Engineer: The site on this target, a P-II family nitrogen regulator, mixes nonpolar helix surface with charged side chains. How does an antibody cover the greasy parts without stranding a charge away from water?

The target sequence: MELSRIEIITNNSKIEALKNAMGKYGITGMTVSQVLGCGVQFGTQEYEVEQKKEPTLLPKDLVMLVLPTKDVPAFLKFVQEELYTGHIGDGKIFVSAVTNAIRVRTGEDGLDALCQN

The starting Fv: VH: EVQLQESGPSLVKPSQTLSLTCSVTGDPDRVYGWSWIRKFPGNKLEYMGYINVRGSTYYHPSLKSRISITRDTSKNQHYLQLSSVTTEDTATYYCANGFLYYWGEGTLVTVSA VL: DIVLTQSPATLSVTPGDSVSLSCRASQSVSINLHWYQQKSHESPRLLIKYADTLESGIPSRFSGSGSGTDFTLSINSVETEDFGMYFCQQSQSNPDTFGGGTKLEIK

Folding the sequences together gives this model.
């Protein structure tokens, strides 16, 4: 079973709604990290970047989870719909291959490491 | 475009089980999870419960002893069963996705002797 | 259960008026508050999700604001097609709950 890691970078203001929606969707395992980031707009929120400024880092949340690769297309549609506002700062989603996952307590690997006990 | 459609009996006798089917057509990939909602006479809406993409369910506490929500993902259908109905269960029943973005047309179910 | 109280229960207006509908939650729902319109003989239609995000295809005369316990749906320049019922719904805590509704009717 192929696995994919999904990383979602979004504004701190959207994290509570996203966490709530993830639970109702059926996601039970995710990790949230607080990070600083900037984008094409040099980290400025909702504003045109017409000035010659150095990049500004803004608070963001990084959400990480691992899913079977077959489930990723539907999940991405869900997250995109939940995060969409039409403004700069709606976030980004990165998908990468995962060669294996291991549950430390039991030694289960692959998809079995991701299942609920 | 996503379309949800309820089907089932419009008249059920007291003490029987109400069984409804929700069918999803158009773009079923955009329906994430499955909910049932009902609207009583007088415009009161009640969220009955859901089944999510992993098959886990949540039921309104007042209904928990009588409700079952199940699904058949191969048919793009989900089902409501409500047992031991009374006249107080008379309502318009809607199916919706788990986030209530897409709703069916609703079906009126009357419980009477 | 989180109780959502909508006011006023009925709002009578002339087309062209601007109106605001209130939804108050019995405890904080953060931004997990959504607004629906339901016209006679139709299913509910989502207008606003997460307090202030306008759903695709909904006219820009609709807007939402608030967080926590106090939320407002605003309609700038009501049109004749806007008359009907409006409900708020919270998704913060199970069970999801709905407000009692505000009927928007022609004066």

Analyst: Burying nonpolar surface generally pays, while a buried charge needs a partner. The structures and binding outcomes here are computational estimates, and none has been measured. Numbering runs sequentially along each chain rather than following an antibody scheme. Each candidate is built on the incumbent, the best design so far, and compared with it.

Engineer: Take heavy-chain Y32D. Tyr32 rests against target Tyr25 and Phe78. Would this candidate be predicted to outcompete the starting design?

Analyst: No, it would plausibly lose by a wide margin, and no reliable bound arrangement emerges. Aspartate probably strips the cover from two aromatic rings and puts a charge beside them.

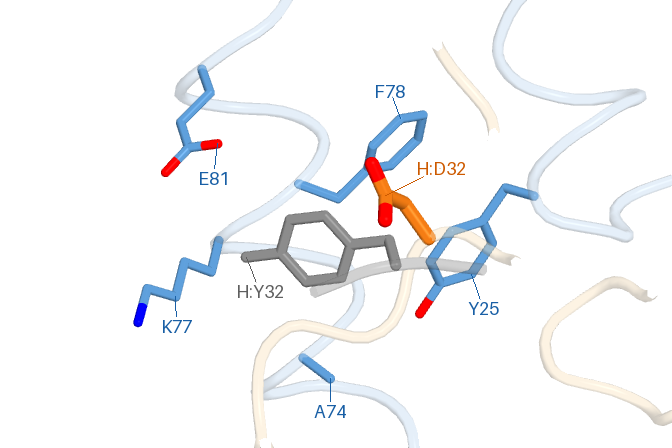
Heavy-chain Y32D near target Tyr25 and Phe78, with the old side chain gray, the new one orange and target residues blue. The close-ups each come from a single predicted structure, whose polar contacts are dashed; the discussion ignores those that don't recur across predictions.

Engineer: Heavy-chain Y101I/light-chain D96L replaces a tyrosine hydrogen-bonded to target Glu82 and an aspartate salt-bridged to target Lys24. Can it out-bind the incumbent?

Analyst: No, it is predicted to fall far short, with no dependable pose. Neither aliphatic replacement can make those polar bonds, a likely cost that cannot be divided between the changes.

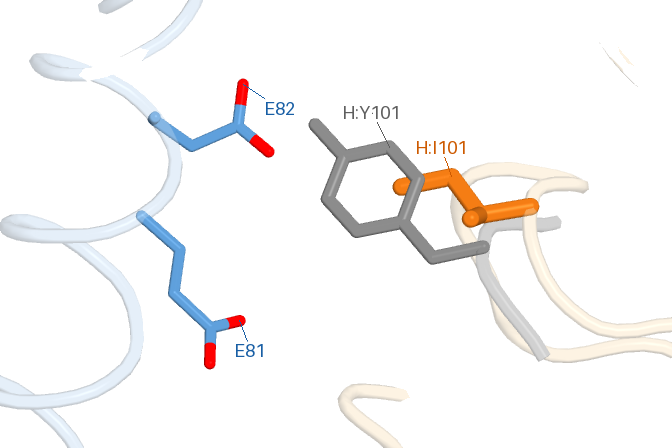
Heavy-chain Y101I beside target Glu81 and Glu82.

Engineer: In heavy-chain CDR2, Val53 touches target Tyr25 and shares a backbone hydrogen bond with it, while Arg54 bonds to the backbone of target Gly26. Does V53K/R54L make a weaker binder?

Analyst: No, a stronger one by prediction, and it becomes the incumbent. Lys53 lies against Tyr25 and Leu54 against Gly26, and heavy-chain Gly33 gains a backbone hydrogen bond with target Lys24. Leucine may suit that loop better than a charged arginine, but neither change is isolated.

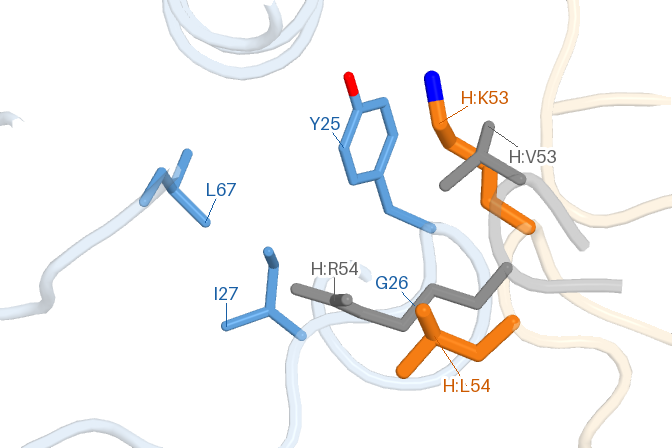
Heavy-chain V53K/R54L with target Tyr25, Gly26, Ile27 and Leu67.

Engineer: Consider heavy-chain L54F/light-chain N32D. Leu54 contacts target Gly26; Asn32 touches target Ala17 and bonds to the backbone of target Ser13. Would this outcompete the incumbent?

Analyst: No, it is expected to lose heavily. Phe54 still meets Gly26, and Asp32 keeps Ala17 while bonding to target Asn20, but heavy-chain bonds to the backbone of target Gly23 and Lys24 disappear. Those losses may outweigh the new bond.

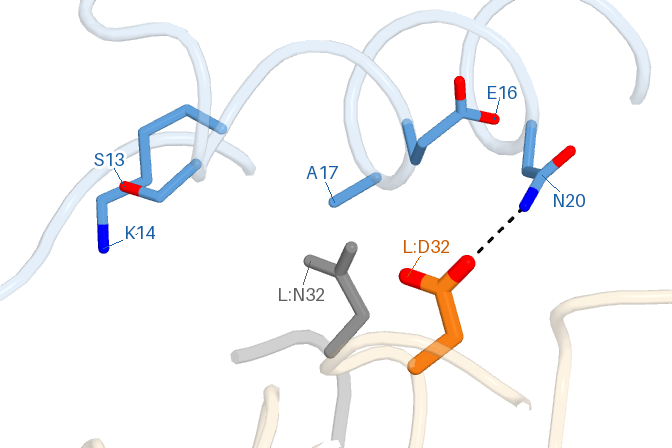
Light-chain N32D near target Ser13, Ala17 and Asn20.

Engineer: Heavy-chain Tyr50 lies over target Gly23 and Lys24, and heavy-chain Tyr101 now bonds to the backbone of target Glu81. Can Y50E/Y101L out-bind the incumbent?

Analyst: No, its computed binding falls far short, and its placement is uncertain. Losing both rings probably removes packing that glutamate cannot make up for, even near a lysine.

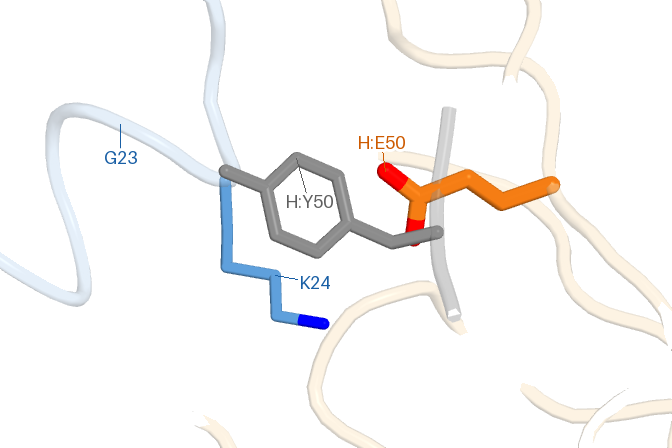
Heavy-chain Y50E beside target Gly23 and Lys24.

Engineer: Does heavy-chain L54F alone, replacing the leucine against target Gly26, make a weaker binder?

Analyst: Yes, it is predicted to be weaker. Phenylalanine keeps that contact, but heavy-chain Gly33 loses its backbone bond with target Lys24. The larger ring may nudge the neighboring loop out of position.

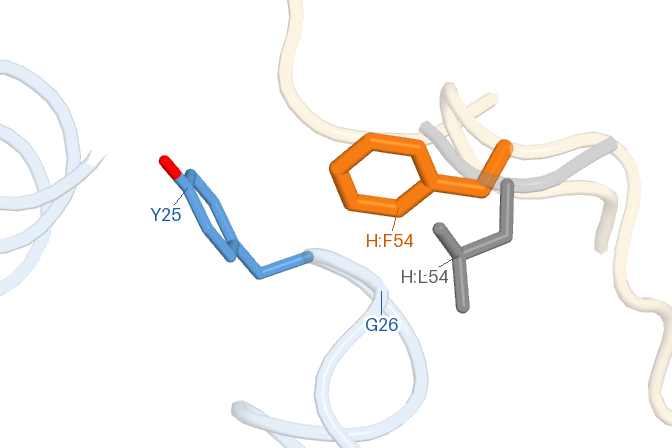
Heavy-chain L54F beside target Tyr25 and Gly26.

Engineer: Now heavy-chain Y32R/light-chain Q92R. Tyr32 covers target Tyr25 and Phe78 and bonds to target Glu82. Gln92 touches target Glu16, and its backbone bonds to target Asn20. Would this outcompete the incumbent?

Analyst: No, a large loss is predicted, without a trustworthy pose. Despite the acidic neighbors, arginine may be a poor substitute for a ring on the aromatic patch, though either change could be responsible.

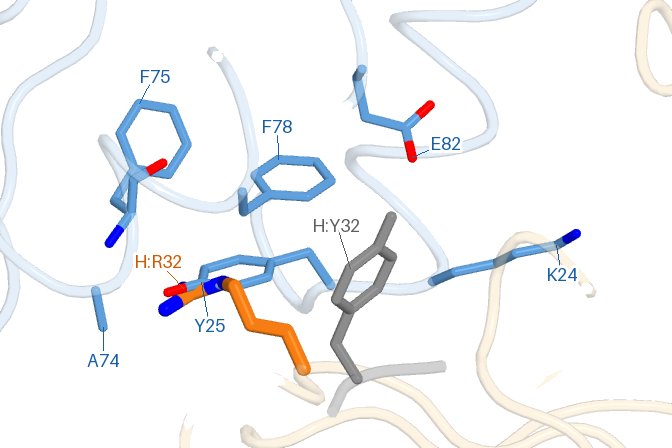
Heavy-chain Y32R, laid onto the earlier design's pose, near target Tyr25, Phe78 and Glu82.

Engineer: Heavy-chain Y32F/light-chain Q92Y replaces those same residues, starting from the same contacts. Can it out-bind the incumbent?

Analyst: No, it falls short in the prediction. Phe32 retains only target Tyr25, and Tyr92 keeps target Glu16 but loses the bond to target Asn20. The missing hydroxyl at heavy-chain 32 may matter, although the paired change clouds that reading.

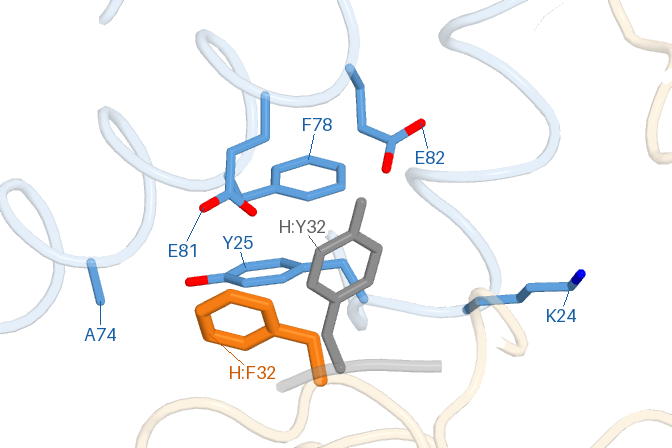
Heavy-chain Y32F with target Tyr25, Phe78 and Glu82.

Engineer: Light-chain Asp96 forms a salt bridge with target Lys24. Does D96N make a weaker binder?

Analyst: Yes, far weaker as modelled. Asn96 still hydrogen-bonds to Lys24, though some contacts elsewhere are lost. Since asparagine is nearly the same size as aspartate, the negative charge is probably what counts.

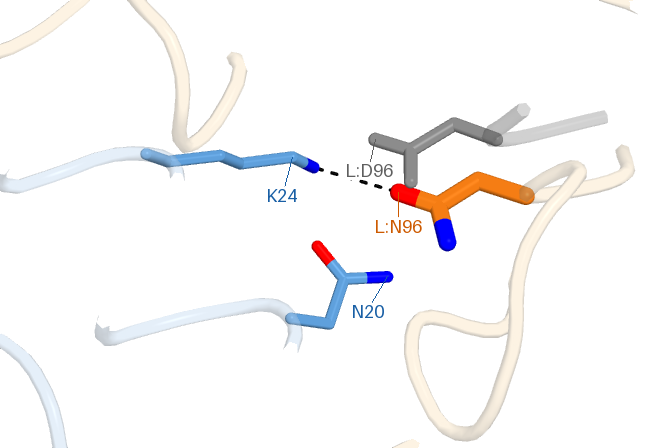
Light-chain D96N near target Asn20 and Lys24.

Engineer: Heavy-chain G33V/L54F changes the glycine whose backbone bonds with target Lys24 and the leucine on target Gly26. Would it outcompete the incumbent?

Analyst: Yes, the prediction is that it would, and both changes carry forward. The pose shifts: Val33 presses against Lys24, Phe54 reaches target Tyr25 as well as Gly26, and heavy-chain Asn52 bonds to the Lys24 backbone. Because L54F alone loses, Val33 makes the difference, perhaps by seating the antibody where the ring fits.

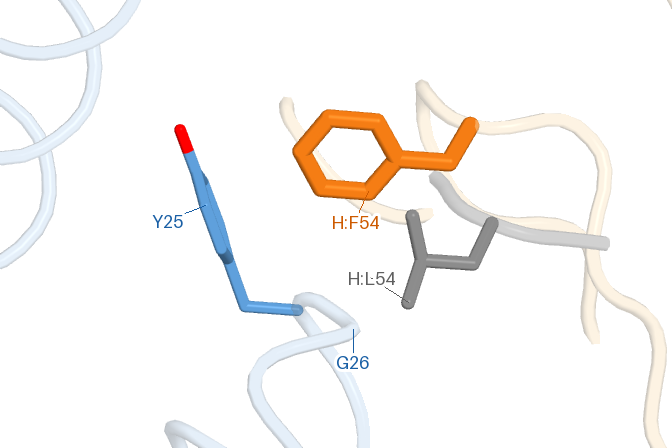
Heavy-chain L54F with target Tyr25 and Gly26.

Engineer: Heavy-chain Tyr50 now leans on just target Lys24. Can Y50Q out-bind the incumbent?

Analyst: No, it is expected to fall short. Gln50 touches Lys24 and adds a hydrogen bond to it, but heavy-chain Val33 and Asn52 lose their holds on that residue. The ring probably supports its neighbors in a way one new bond cannot replace.

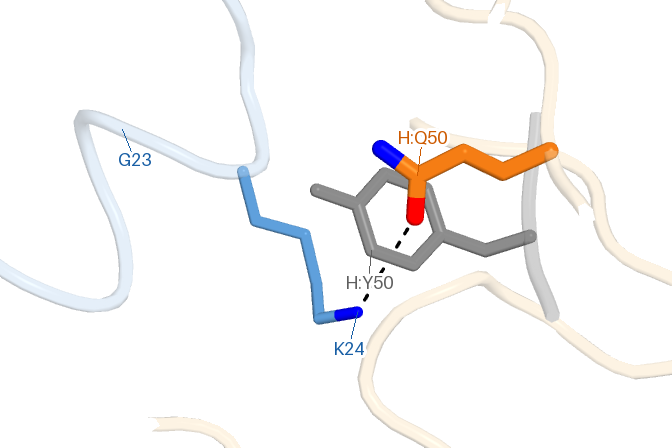
Heavy-chain Y50Q beside target Gly23 and Lys24.

Engineer: In heavy-chain Y101T/light-chain S30R, the old tyrosine sits against target Glu82 and the old serine against target Glu16. Does the pair make a weaker binder?

Analyst: Yes, predicted binding is much weaker. Thr101 only grazes Glu82, while Arg30 keeps Glu16 and bonds to the backbone of target Asn12. The lost ring is a plausible cause, but the arginine may contribute.

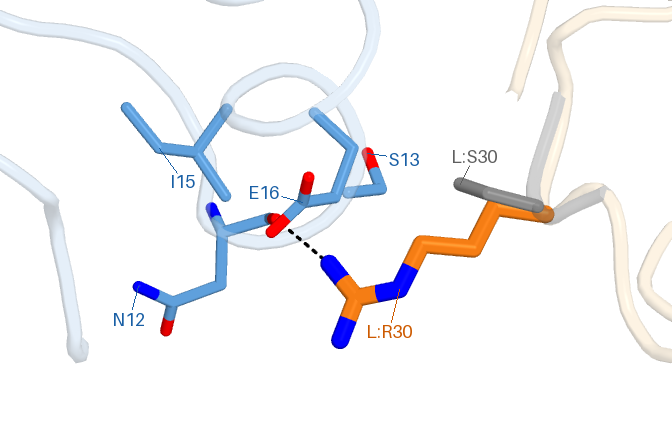
Light-chain S30R near target Asn12 and Glu16, with the old binder laid onto the new pose.

Engineer: Light-chain Asn32 currently contacts target Asn20. Would N32D by itself outcompete the incumbent?

Analyst: Plausibly not; they look evenly matched in the prediction, so asparagine stays. Asp32 touches target Ala17 and bonds to Asn20, while other bonds to Asn20 pass from light-chain Ser91 to light-chain Gln92. That looks like an even exchange.

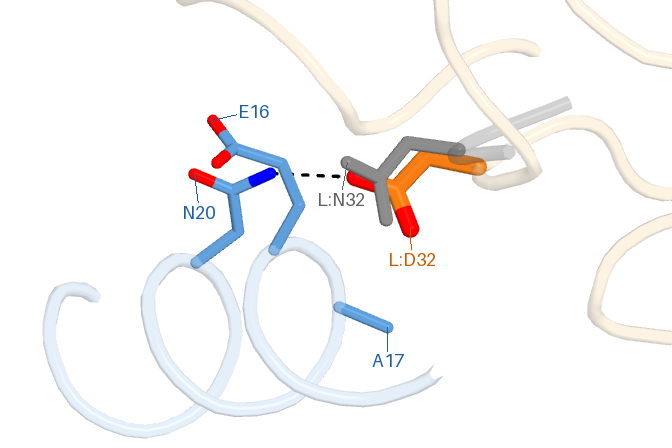
Light-chain N32D with target Glu16, Ala17 and Asn20.

Engineer: Heavy-chain Lys53 rests on target Tyr25. Can K53V, which restores the starting residue, out-bind the incumbent?

Analyst: Yes, by prediction it can, and it takes over as incumbent. Val53 also rests on Tyr25, and heavy-chain Arg30 loses some packing against target Glu81, so the contacts do not explain the gain. Valine may simply cost less to immobilize and remove from water. If so, the earlier V53K/R54L gain may owe more to leucine, though the pose differs.

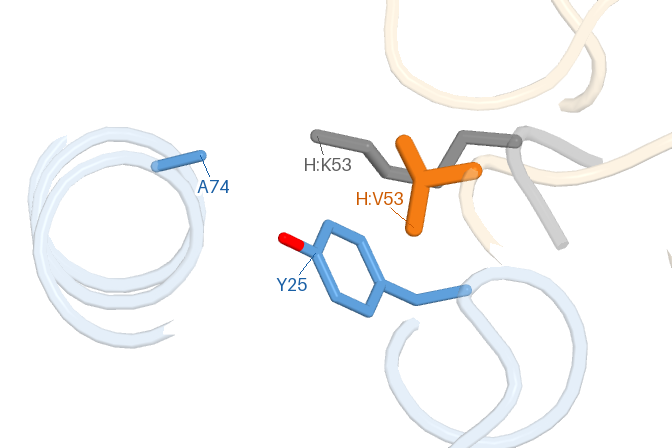
Heavy-chain K53V near target Tyr25 and Ala74.

Engineer: Heavy-chain Tyr32 contacts target Tyr25, Phe78 and Glu81, and heavy-chain Asn52 bonds to the backbone of target Lys24 and Tyr25. Does Y32D/N52W make a weaker binder?

Analyst: Yes, far weaker in the computation, with no credible docking. Y32D already loses badly alone in the starting design, so it may suffice here. Tryptophan could also crowd the target backbone, but its own effect is unknown.

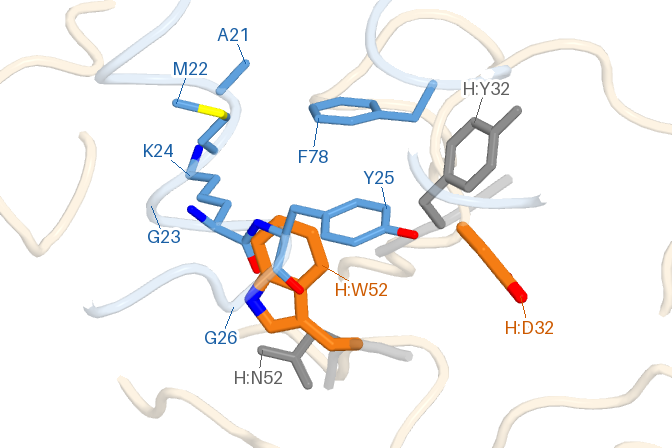
Heavy-chain Y32D/N52W, laid onto the earlier design's pose, near target Lys24, Tyr25 and Phe78.

Engineer: Heavy-chain Y50T/light-chain N32L replaces the tyrosine on target Lys24 and the asparagine on target Asn20. Would it outcompete the incumbent?

Analyst: No, it is predicted to lose by a long way. Leu32 touches target Ala17 and Asn20, but Thr50 makes no consistent contact, and heavy-chain Asn52 loses its bonds to the target backbone. As with Y50Q, removing the ring seems to unsettle its neighbors, though leucine may share the blame.

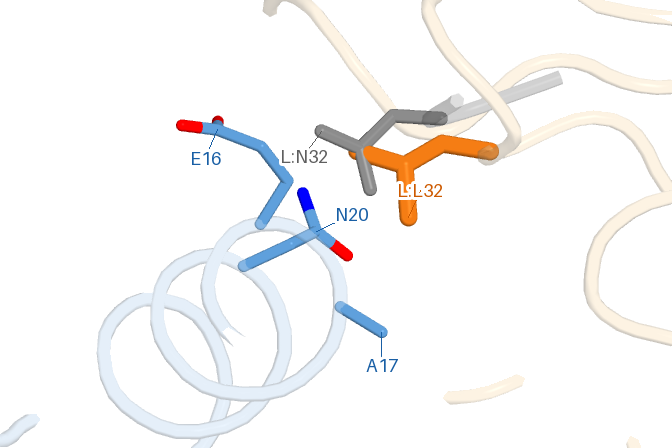
Light-chain N32L beside target Glu16, Ala17 and Asn20.

Engineer: Which design comes out best overall?

Analyst: The one carrying heavy-chain G33V/R54F relative to the start, with valine back at heavy-chain 53 and the light chain unchanged. Its predicted binding is far better than the starting design's, with moderate confidence in the modelled interface.

Its sequence: VH: EVQLQESGPSLVKPSQTLSLTCSVTGDPDRVYVWSWIRKFPGNKLEYMGYINVFGSTYYHPSLKSRISITRDTSKNQHYLQLSSVTTEDTATYYCANGFLYYWGEGTLVTVSA VL: DIVLTQSPATLSVTPGDSVSLSCRASQSVSINLHWYQQKSHESPRLLIKYADTLESGIPSRFSGSGSGTDFTLSINSVETEDFGMYFCQQSQSNPDTFGGGTKLEIK

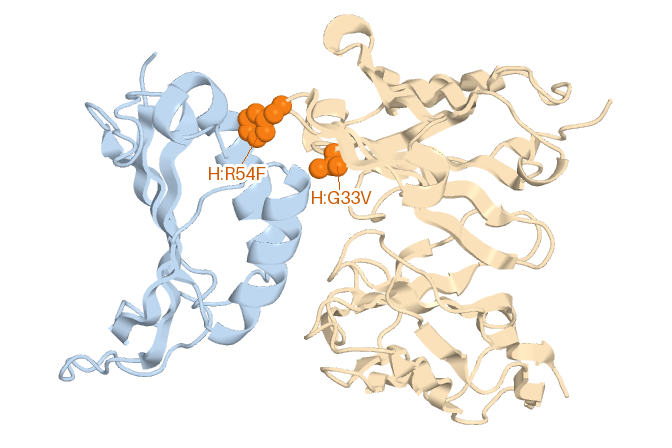
The whole final complex, with the target pale blue, the binder pale orange and side chains that differ from the start as orange spheres.

Engineer: What does this target want from a binder?

Analyst: The predictions favor surrounding target Lys24, with a carboxylate at light-chain 96 for its charge and heavy-chain Tyr50 and Val33 packed against it. They favor covering target Tyr25 and Phe78 with aromatic and nonpolar side chains: heavy-chain Tyr32, Val53 and Phe54, the last helpful only alongside Val33. Heavy-chain Phe99 also meets Phe78, but is never varied. Polar contacts complete the site, with heavy-chain Asn52 on the target backbone, heavy-chain Arg30 and Tyr101 at target Glu81 and Glu82, and light-chain Ser91 at target Asn20.

They disfavor neutralizing light-chain Asp96, putting a charge at heavy-chain 32, or removing the ring at heavy-chain 50. Every candidate that replaces heavy-chain Tyr101 loses too, though always with a second change. An added hydrogen bond is not expected to help when it comes at the cost of the contacts around it.